# Mutating an antibody against a GIY-YIG domain

The target is a bacterial GIY-YIG domain-containing protein: MYYLYILKSGEDNRLYIGQTKDVEKRLLRHNLGMVKATRNRRPFELIFCKEYVTRKDAVKIERYLKSLKGGVQFNEVLKRWGVAKW

The starting antibody Fv, with each chain numbered sequentially: VH: QVQLQESGPGLVKPSETLSLTCTVSGGSYSINHYYWSWIRQHPGKGLEWIGYIFQSKLKLYNPSLKSRVTISVDTSKNQFSLKLSSVTAADTAVYYCAGRLVMPGEDGPERVDVWGQGTTVTVSS VL: DIQMTQSPSSLSASVGDRVTITCRASQSIFSDLNWYQQKPGKAPKLLIYAASYLKSGVPSRFSGSGSGTDFTLTISSLQPEDFATYYCQQDFLPPMAFGQGTKVEIK

Predicted complex (target, then binder):
Amino acid sequence: MYYLYILKSGEDNRLYIGQTKDVEKRLLRHNLGMVKATRNRRPFELIFCKEYVTRKDAVKIERYLKSLKGGVQFNEVLKRWGVAKW
Amino acid sequence: QVQLQESGPGLVKPSETLSLTCTVSGGSYSINHYYWSWIRQHPGKGLEWIGYIFQSKLKLYNPSLKSRVTISVDTSKNQFSLKLSSVTAADTAVYYCAGRLVMPGEDGPERVDVWGQGTTVTVSS
Amino acid sequence: DIQMTQSPSSLSASVGDRVTITCRASQSIFSDLNWYQQKPGKAPKLLIYAASYLKSGVPSRFSGSGSGTDFTLTISSLQPEDFATYYCQQDFLPPMAFGQGTKVEIK
Repeated sequence: MYYLYILKSGEDNRLYIGQTKDVEKRLLRHNLGMVKATRNRRPFELIFCKEYVTRKDAVKIERYLKSLKGGVQFNEVLKRWGVAKW
Repeated sequence: QVQLQESGPGLVKPSETLSLTCTVSGGSYSINHYYWSWIRQHPGKGLEWIGYIFQSKLKLYNPSLKSRVTISVDTSKNQFSLKLSSVTAADTAVYYCAGRLVMPGEDGPERVDVWGQGTTVTVSS
Repeated sequence: DIQMTQSPSSLSASVGDRVTITCRASQSIFSDLNWYQQKPGKAPKLLIYAASYLKSGVPSRFSGSGSGTDFTLTISSLQPEDFATYYCQQDFLPPMAFGQGTKVEIK
């Protein structure tokens, strides 16, 4: 199983979207500063997690969300998922 | 493995608050590793998703129930609950609690989807 | 909100029949679709997740297919224990709506 996850930065209140086989380990790595891209945005809170059977499916959804570039459709998806962006 | 059991009053008067508890037993994962949901089924009708809670704080409710619904978790008791305020006869249904494991880790099971047996709630004056 | 439309609402069939139930989403849900079986007085039981993946312990006569908006549950040879109501559920965007159900009855 693969997991799409969304983190909220306590530093800038912006989101980080990723995928992993182990959400709890990945969240720990982010908060320990072991992920270069997010090191300066700590601490992070896990706010969403969704399972997928294959890595291909998890990556497909991740790419779909990133393709929305924070537009109306992206905000609608986040609102529906209960992500506290508004 | 994981077992769920609903509990609460079977009869509730109109305008009062329906309050149900789901007790989680068994399993090897923290209660915070699940999405916990409430679903109901009106007599002779289909299933209606009420809402869910994740991490004791991500709460989402069906818009059709609006502000009448509260779902909460008590991790110390391995329980989660439903409160539905201002009930009417239209809230008469069988209420199910359900859980989906979403943080099993790399070595965990592939799919865990667990339901309680359901509890009948009648709203009658 | 994503609307889930099941077809048919009910059907009558004989043991041994091939049964097909369809489910249509009002927008793409990718493959985020579950199929449940419910017998009278019992909680729903998960049959298929992610549109096509058979839950452990479910007989191989059950299969699911589809992606995007159009999904199908098939029972290749109906057995006496398969007379039940079947629900699809979209698992992409809350509210995690169920279809209206399809009651499979003995002919």

All structures, and all verdicts on whether a mutation helps, hurts or leaves binding alone, come from computation rather than measurement.

## The light-chain loops and their neighbors

What comes of heavy Gln55 to Tyr, light Asp32 to Thr and light Pro94 to Phe? The mutant is predicted to be neutral, so the start remains the running best. Light Thr32 trades a salt bridge with target Lys50 for packing against target Tyr52, while light Phe94 reaches target Trp81, possibly compensating. Heavy 55 still only grazes target Leu46.

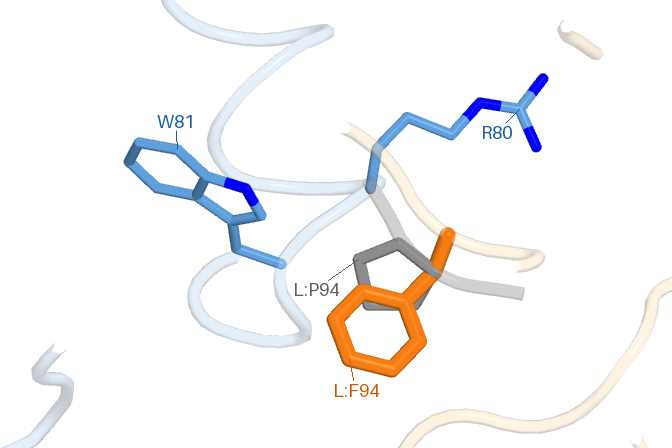
Light Pro94 to Phe near target Arg80 and Trp81, with the old side chain gray, the new orange and target residues blue. Each close-up shows one of several predicted models, with close polar atoms joined by dashes; the description keeps to bonds found in a majority of the models.

How about heavy Tyr35 to Arg, heavy Leu58 to Asn and light Leu93 to Glu? Predicted binding is weaker. Light Glu93 gains a salt bridge with target Arg80, but heavy Arg35 sits near target Lys50, where repulsion may cost more. Heavy 58 moves from target Gly82 to Ile47.

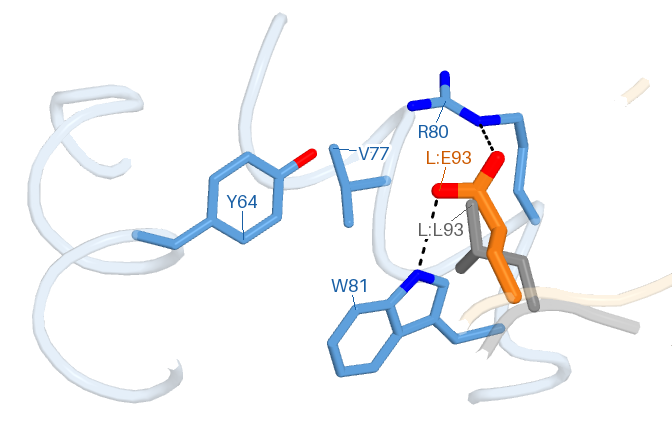
Light Leu93 to Glu near target Val77, Arg80 and Trp81.

What do heavy Glu110 to Asp and light Phe30 to Ile do? The pair underperforms in silico. Light Phe30 lies against target Lys60, Ile61 and Tyr64, whereas isoleucine only brushes Ile61. Heavy 110 has no lasting contact either way, so the missing ring is the likelier cause.

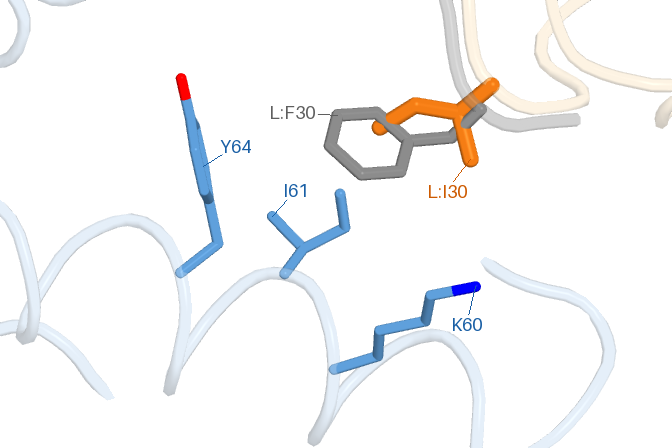
Light Phe30 to Ile beside target Lys60, Ile61 and Tyr64.

And light Asp32 to Thr with light Tyr53 to Phe? This is predicted to be deleterious. Either ring covers target Val53, and target Lys50 switches its salt bridge from light Asp32 to light Asp91. Light Phe30 loses target Lys60, but the contacts offer no clear explanation.

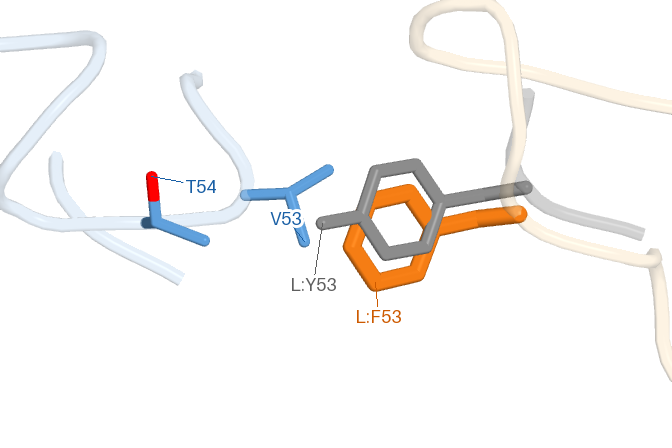
Light Tyr53 to Phe beside target Val53 and Thr54.

What follows from light Asp32 to Ser, Asp91 to Asn and Pro94 to Gln? Predicted binding is much weaker. Removing both negative charges near target Lys50 costs its salt bridge. The antibody also shifts, breaking heavy-chain hydrogen bonds to target Glu24 and Cys49, although light Gln94 still holds target Arg80.

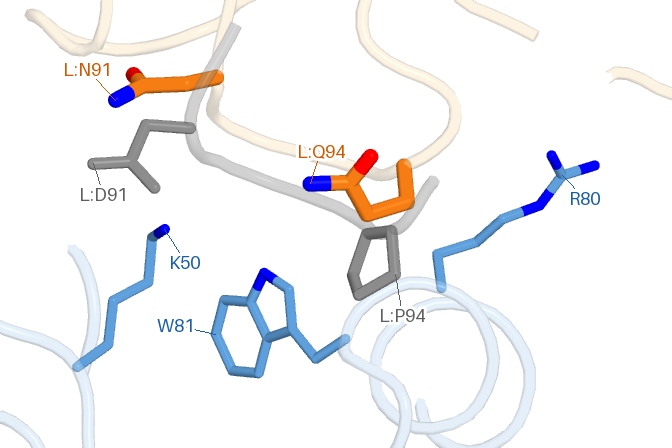
Light Pro94 to Gln and Asp91 to Asn near target Lys50, Arg80 and Trp81.

How do heavy Arg100 to Pro, light Tyr53 to Phe and light Leu93 to Asn fare? They underperform badly in silico, with no reliable placement on the target. Heavy Arg100 had paired with target Glu51, and light Leu93 had covered target Val77, Arg80 and Trp81. Proline removes that charge and may distort the loop.

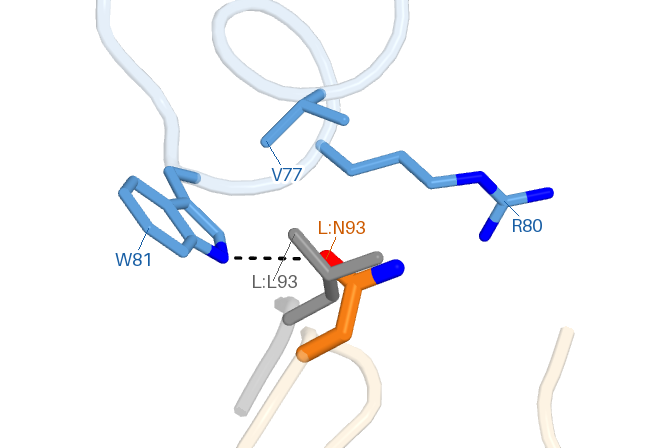
Light Leu93 to Asn with target Val77, Arg80 and Trp81.

What about light Asp32 to Phe and Leu93 to Asp? The combination is predicted to be strongly deleterious. Light Phe32 meets target Tyr52 but cannot pair with target Lys50. Light Asp93 gains a salt bridge to target Arg80 while leaving target Val77, and both neighbors in its loop lose backbone hydrogen bonds.

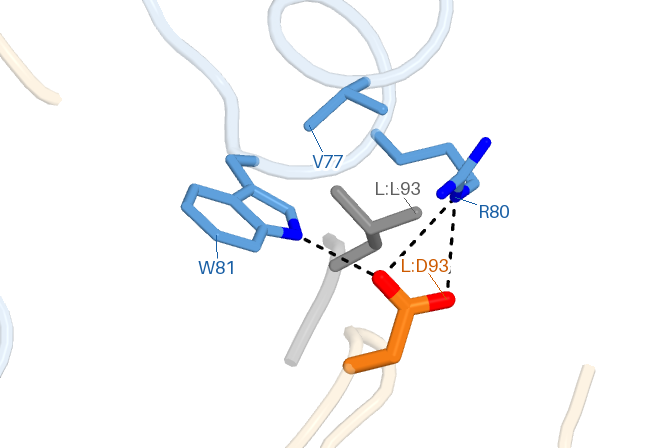
Light Leu93 to Asp near target Val77, Arg80 and Trp81.

Where do light Asp91 to Glu and Pro94 to Val lead? To far weaker predicted binding. Both retain backbone bonds, to target Lys50 and Arg80 respectively, yet the heavy chain loses contacts with target Glu24, Glu45 and Gly82. The damage appears indirect.

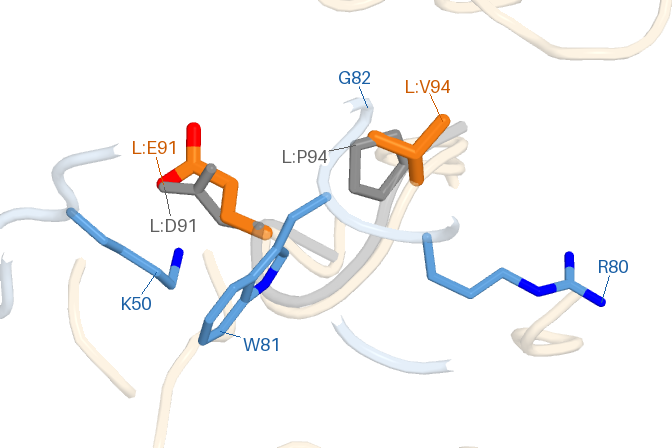
Light Pro94 to Val and Asp91 to Glu near target Lys50, Arg80 and Trp81.

## Heavy CDR2 and the surrounding loops

What happens with heavy Leu58 to Lys and Arg111 to Leu? The mutant underperforms in silico. Heavy Leu58 rested on target Gly82 and heavy Arg111 skimmed target Glu51, but neither replacement holds a contact. The antibody shifts, separating heavy Lys57 from its salt-bridge partner, target Glu45.

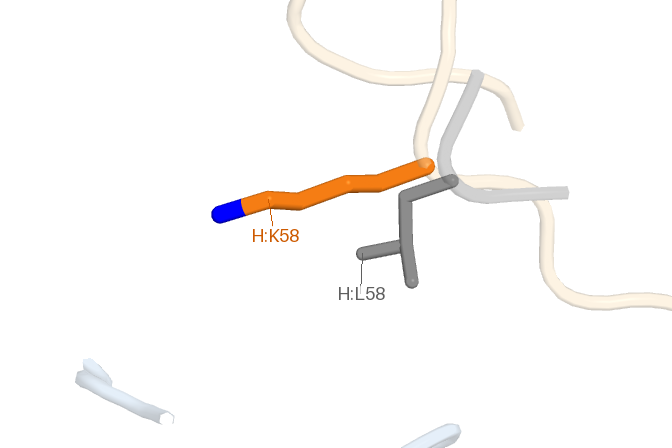
Heavy Leu58 to Lys, with the old binder overlaid on the new pose.

How does heavy Gln55 to Arg combine with light Leu93 to Glu? The pair is predicted to be beneficial, and both enter the running best. Heavy Arg55 reaches target Leu46, packing against it and hydrogen bonding to its backbone. Light Glu93 leaves target Val77 but pairs with target Arg80 and hydrogen bonds to target Trp81. It did the same in an earlier, losing mutant, so its own contribution is uncertain.

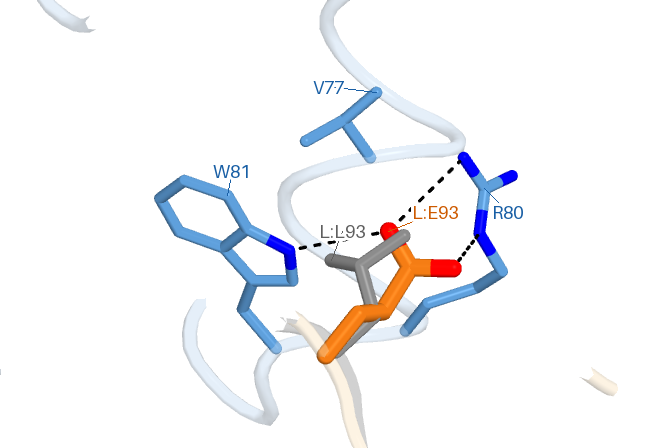
Light Leu93 to Glu beside target Val77, Arg80 and Trp81.

What of heavy Tyr35 to Asn, heavy Leu101 to Gln and light Asp91 to Glu? Predicted binding weakens. Asparagine seems too short to keep tyrosine's hydrogen bond to the target Cys49 backbone, and light Glu91 lacks the salt bridge that aspartate now makes with target Lys50. Heavy 101 stays peripheral.

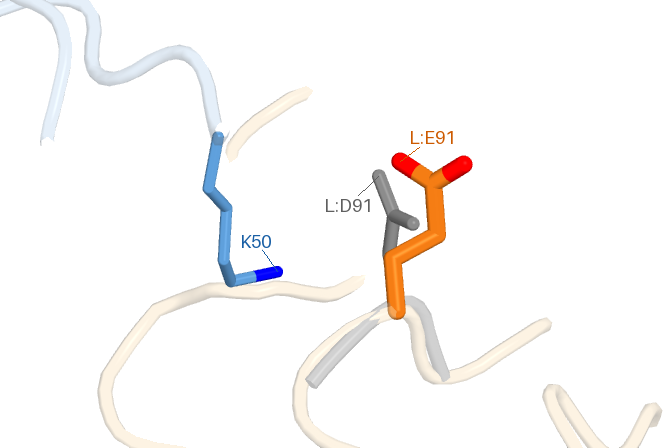
Light Asp91 to Glu beside target Lys50.

And heavy Arg55 to Leu, heavy Gly105 to Asp and light Ala50 to Glu? These are predicted to be highly deleterious. Heavy Leu55 loses the hydrogen bond to target Leu46, while heavy 105 remains marginal. Light Glu50 makes more contact than alanine but approaches target Asp57, probably repelling it.

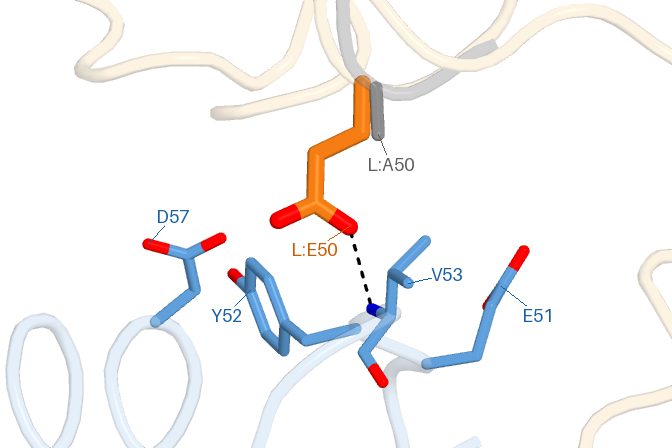
Light Ala50 to Glu near target Tyr52, Val53 and Asp57.

What results from heavy Phe54 to Asp, heavy Pro104 to Tyr and light Ala50 to Trp? The mutant severely underperforms in silico and yields no trustworthy structure. Aspartate likely suits target Phe48 and Cys49 less than the old ring did, and the bulkier replacements might crowd target Tyr3 and Val53.

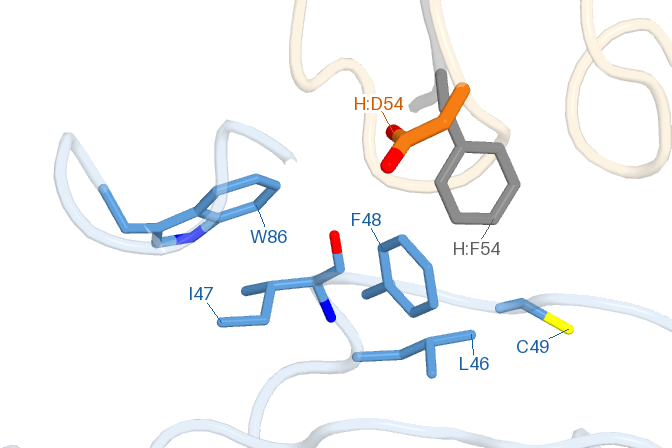
Heavy Phe54 to Asp, overlaid on the earlier pose, near target Phe48 and Cys49.

How about heavy Phe54 to Trp, Lys57 to Arg and Pro104 to Gly? Predicted binding is stronger, and all three are carried forward. The larger ring extends coverage from target Phe48 and Cys49 to Leu46 and Ile47. Heavy Arg57 keeps the salt bridge with target Glu45, and heavy Gly104 exchanges packing against target Tyr3 for a backbone hydrogen bond. Any of them could contribute.

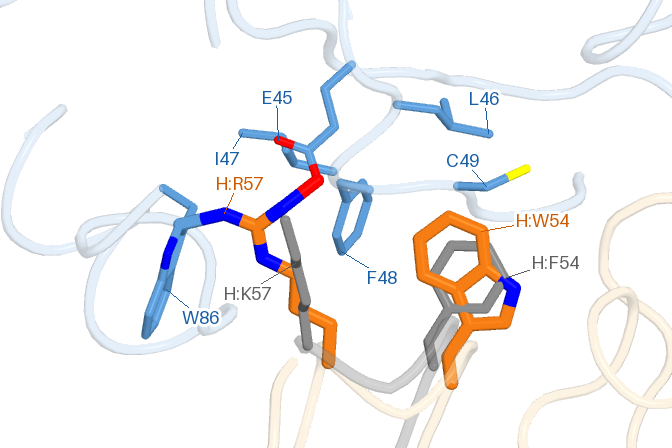
Heavy Phe54 to Trp and Lys57 to Arg along target Glu45 through Cys49 and Trp86.

## Heavy CDR3 and the wider interface

What do heavy Arg100 to Leu and Arg111 to Leu bring? Predicted binding is far weaker, with no dependable pose. In the running best both arginines form salt bridges with target Glu51, which leucine cannot do, suggesting that this charge pairing anchors the loop.

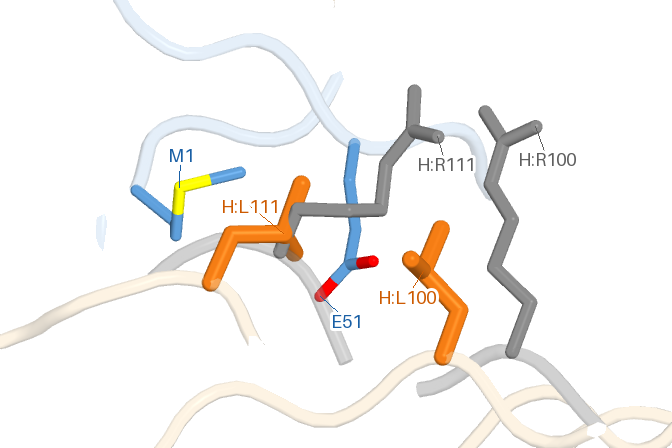
Heavy Arg100 to Leu and Arg111 to Leu with target Met1 and Glu51.

And heavy Leu60 to Glu with Gly108 to Val? The mutant outperforms in silico and becomes the running best. Heavy Glu60 keeps target Gly82 but loses Trp81, and heavy Val108 merely skims target Met1 and Tyr3. The benefit may be indirect, since heavy Arg57 gains packing against target Glu45 and Ile47 and a backbone bond to target Ala84.

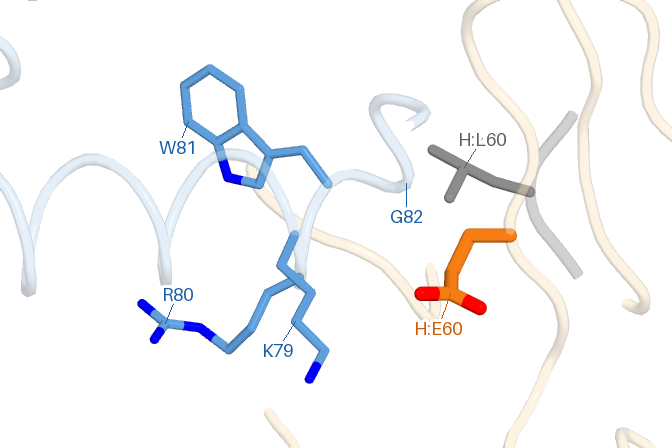
Heavy Leu60 to Glu near target Trp81 and Gly82.

How do heavy Arg57 to Lys, Leu58 to Ile and Gly104 to Ala fare? They are predicted to be strongly deleterious. Heavy Lys57 keeps the salt bridge but loses target Ile47 and Lys85, while heavy Ile58 preserves leucine's contacts. Heavy Ala104 loses glycine's backbone bond, now with target Val23, perhaps because its methyl restricts the loop.

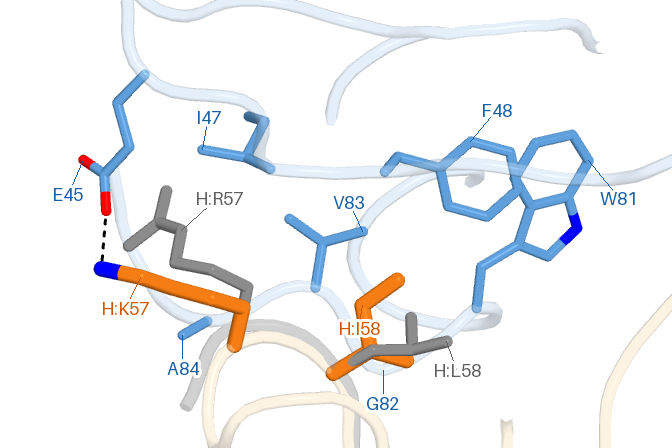
Heavy Arg57 to Lys and Leu58 to Ile near target Glu45, Ile47, Phe48 and Gly82.

What about heavy Tyr35 to Phe, light Tyr53 to Val and light Pro94 to Gly? This mutant greatly underperforms in silico. Without its hydroxyl, heavy 35 cannot hydrogen bond to target Cys49. Light Gly94 trades packing against target Trp81 for a backbone bond to target Arg80, while light Val53 still meets target Val53.

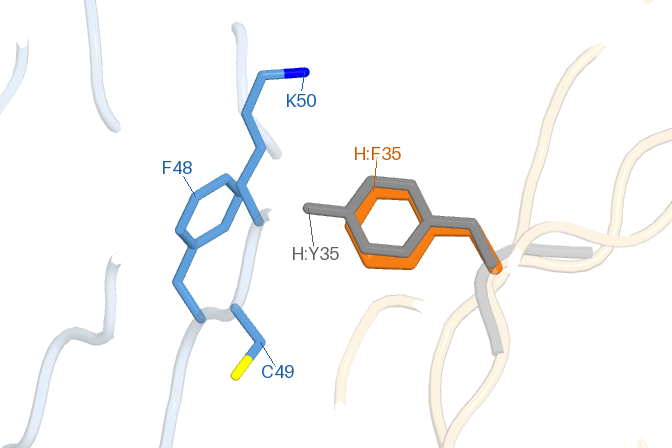
Heavy Tyr35 to Phe beside target Phe48, Cys49 and Lys50.

## The whole interface

The overall best carries heavy Trp54, Arg55, Arg57, Glu60, Gly104 and Val108 plus light Glu93, and its predicted binding is far stronger than the start's: VH: QVQLQESGPGLVKPSETLSLTCTVSGGSYSINHYYWSWIRQHPGKGLEWIGYIWRSRLKEYNPSLKSRVTISVDTSKNQFSLKLSSVTAADTAVYYCAGRLVMGGEDVPERVDVWGQGTTVTVSS VL: DIQMTQSPSSLSASVGDRVTITCRASQSIFSDLNWYQQKPGKAPKLLIYAASYLKSGVPSRFSGSGSGTDFTLTISSLQPEDFATYYCQQDFEPPMAFGQGTKVEIK

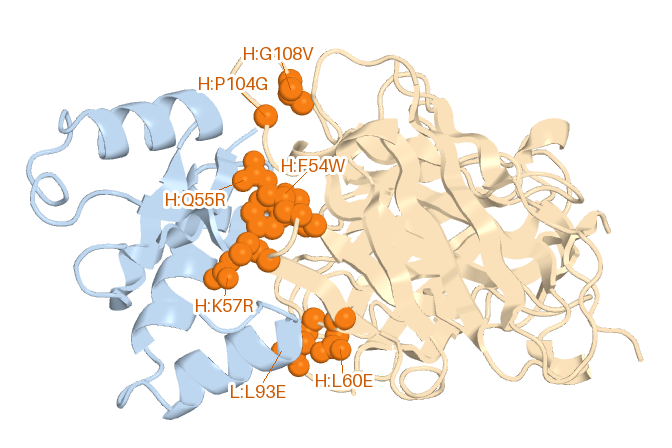
The final complex, with the target pale blue, the binder pale orange and mutated side chains as orange spheres.

The predictions favor a large aromatic at heavy 54 over the target's Leu46 to Cys49 strand, with heavy Tyr35 bonding to its backbone and a hydrophobic residue at heavy 58 alongside. They also favor a ring at light 30 against the target's helix and glycine at heavy 104.

Complementary charges surround this core: heavy Arg57 for target Glu45, heavy Arg100 and Arg111 for target Glu51, light Asp32 and Asp91 near target Lys50, and light Glu93 for target Arg80. The models argue against shrinking the rings, stripping away these pairings wholesale, or placing like charges near target Lys50 or Asp57. Because every mutant combines mutations, each preference remains an inference.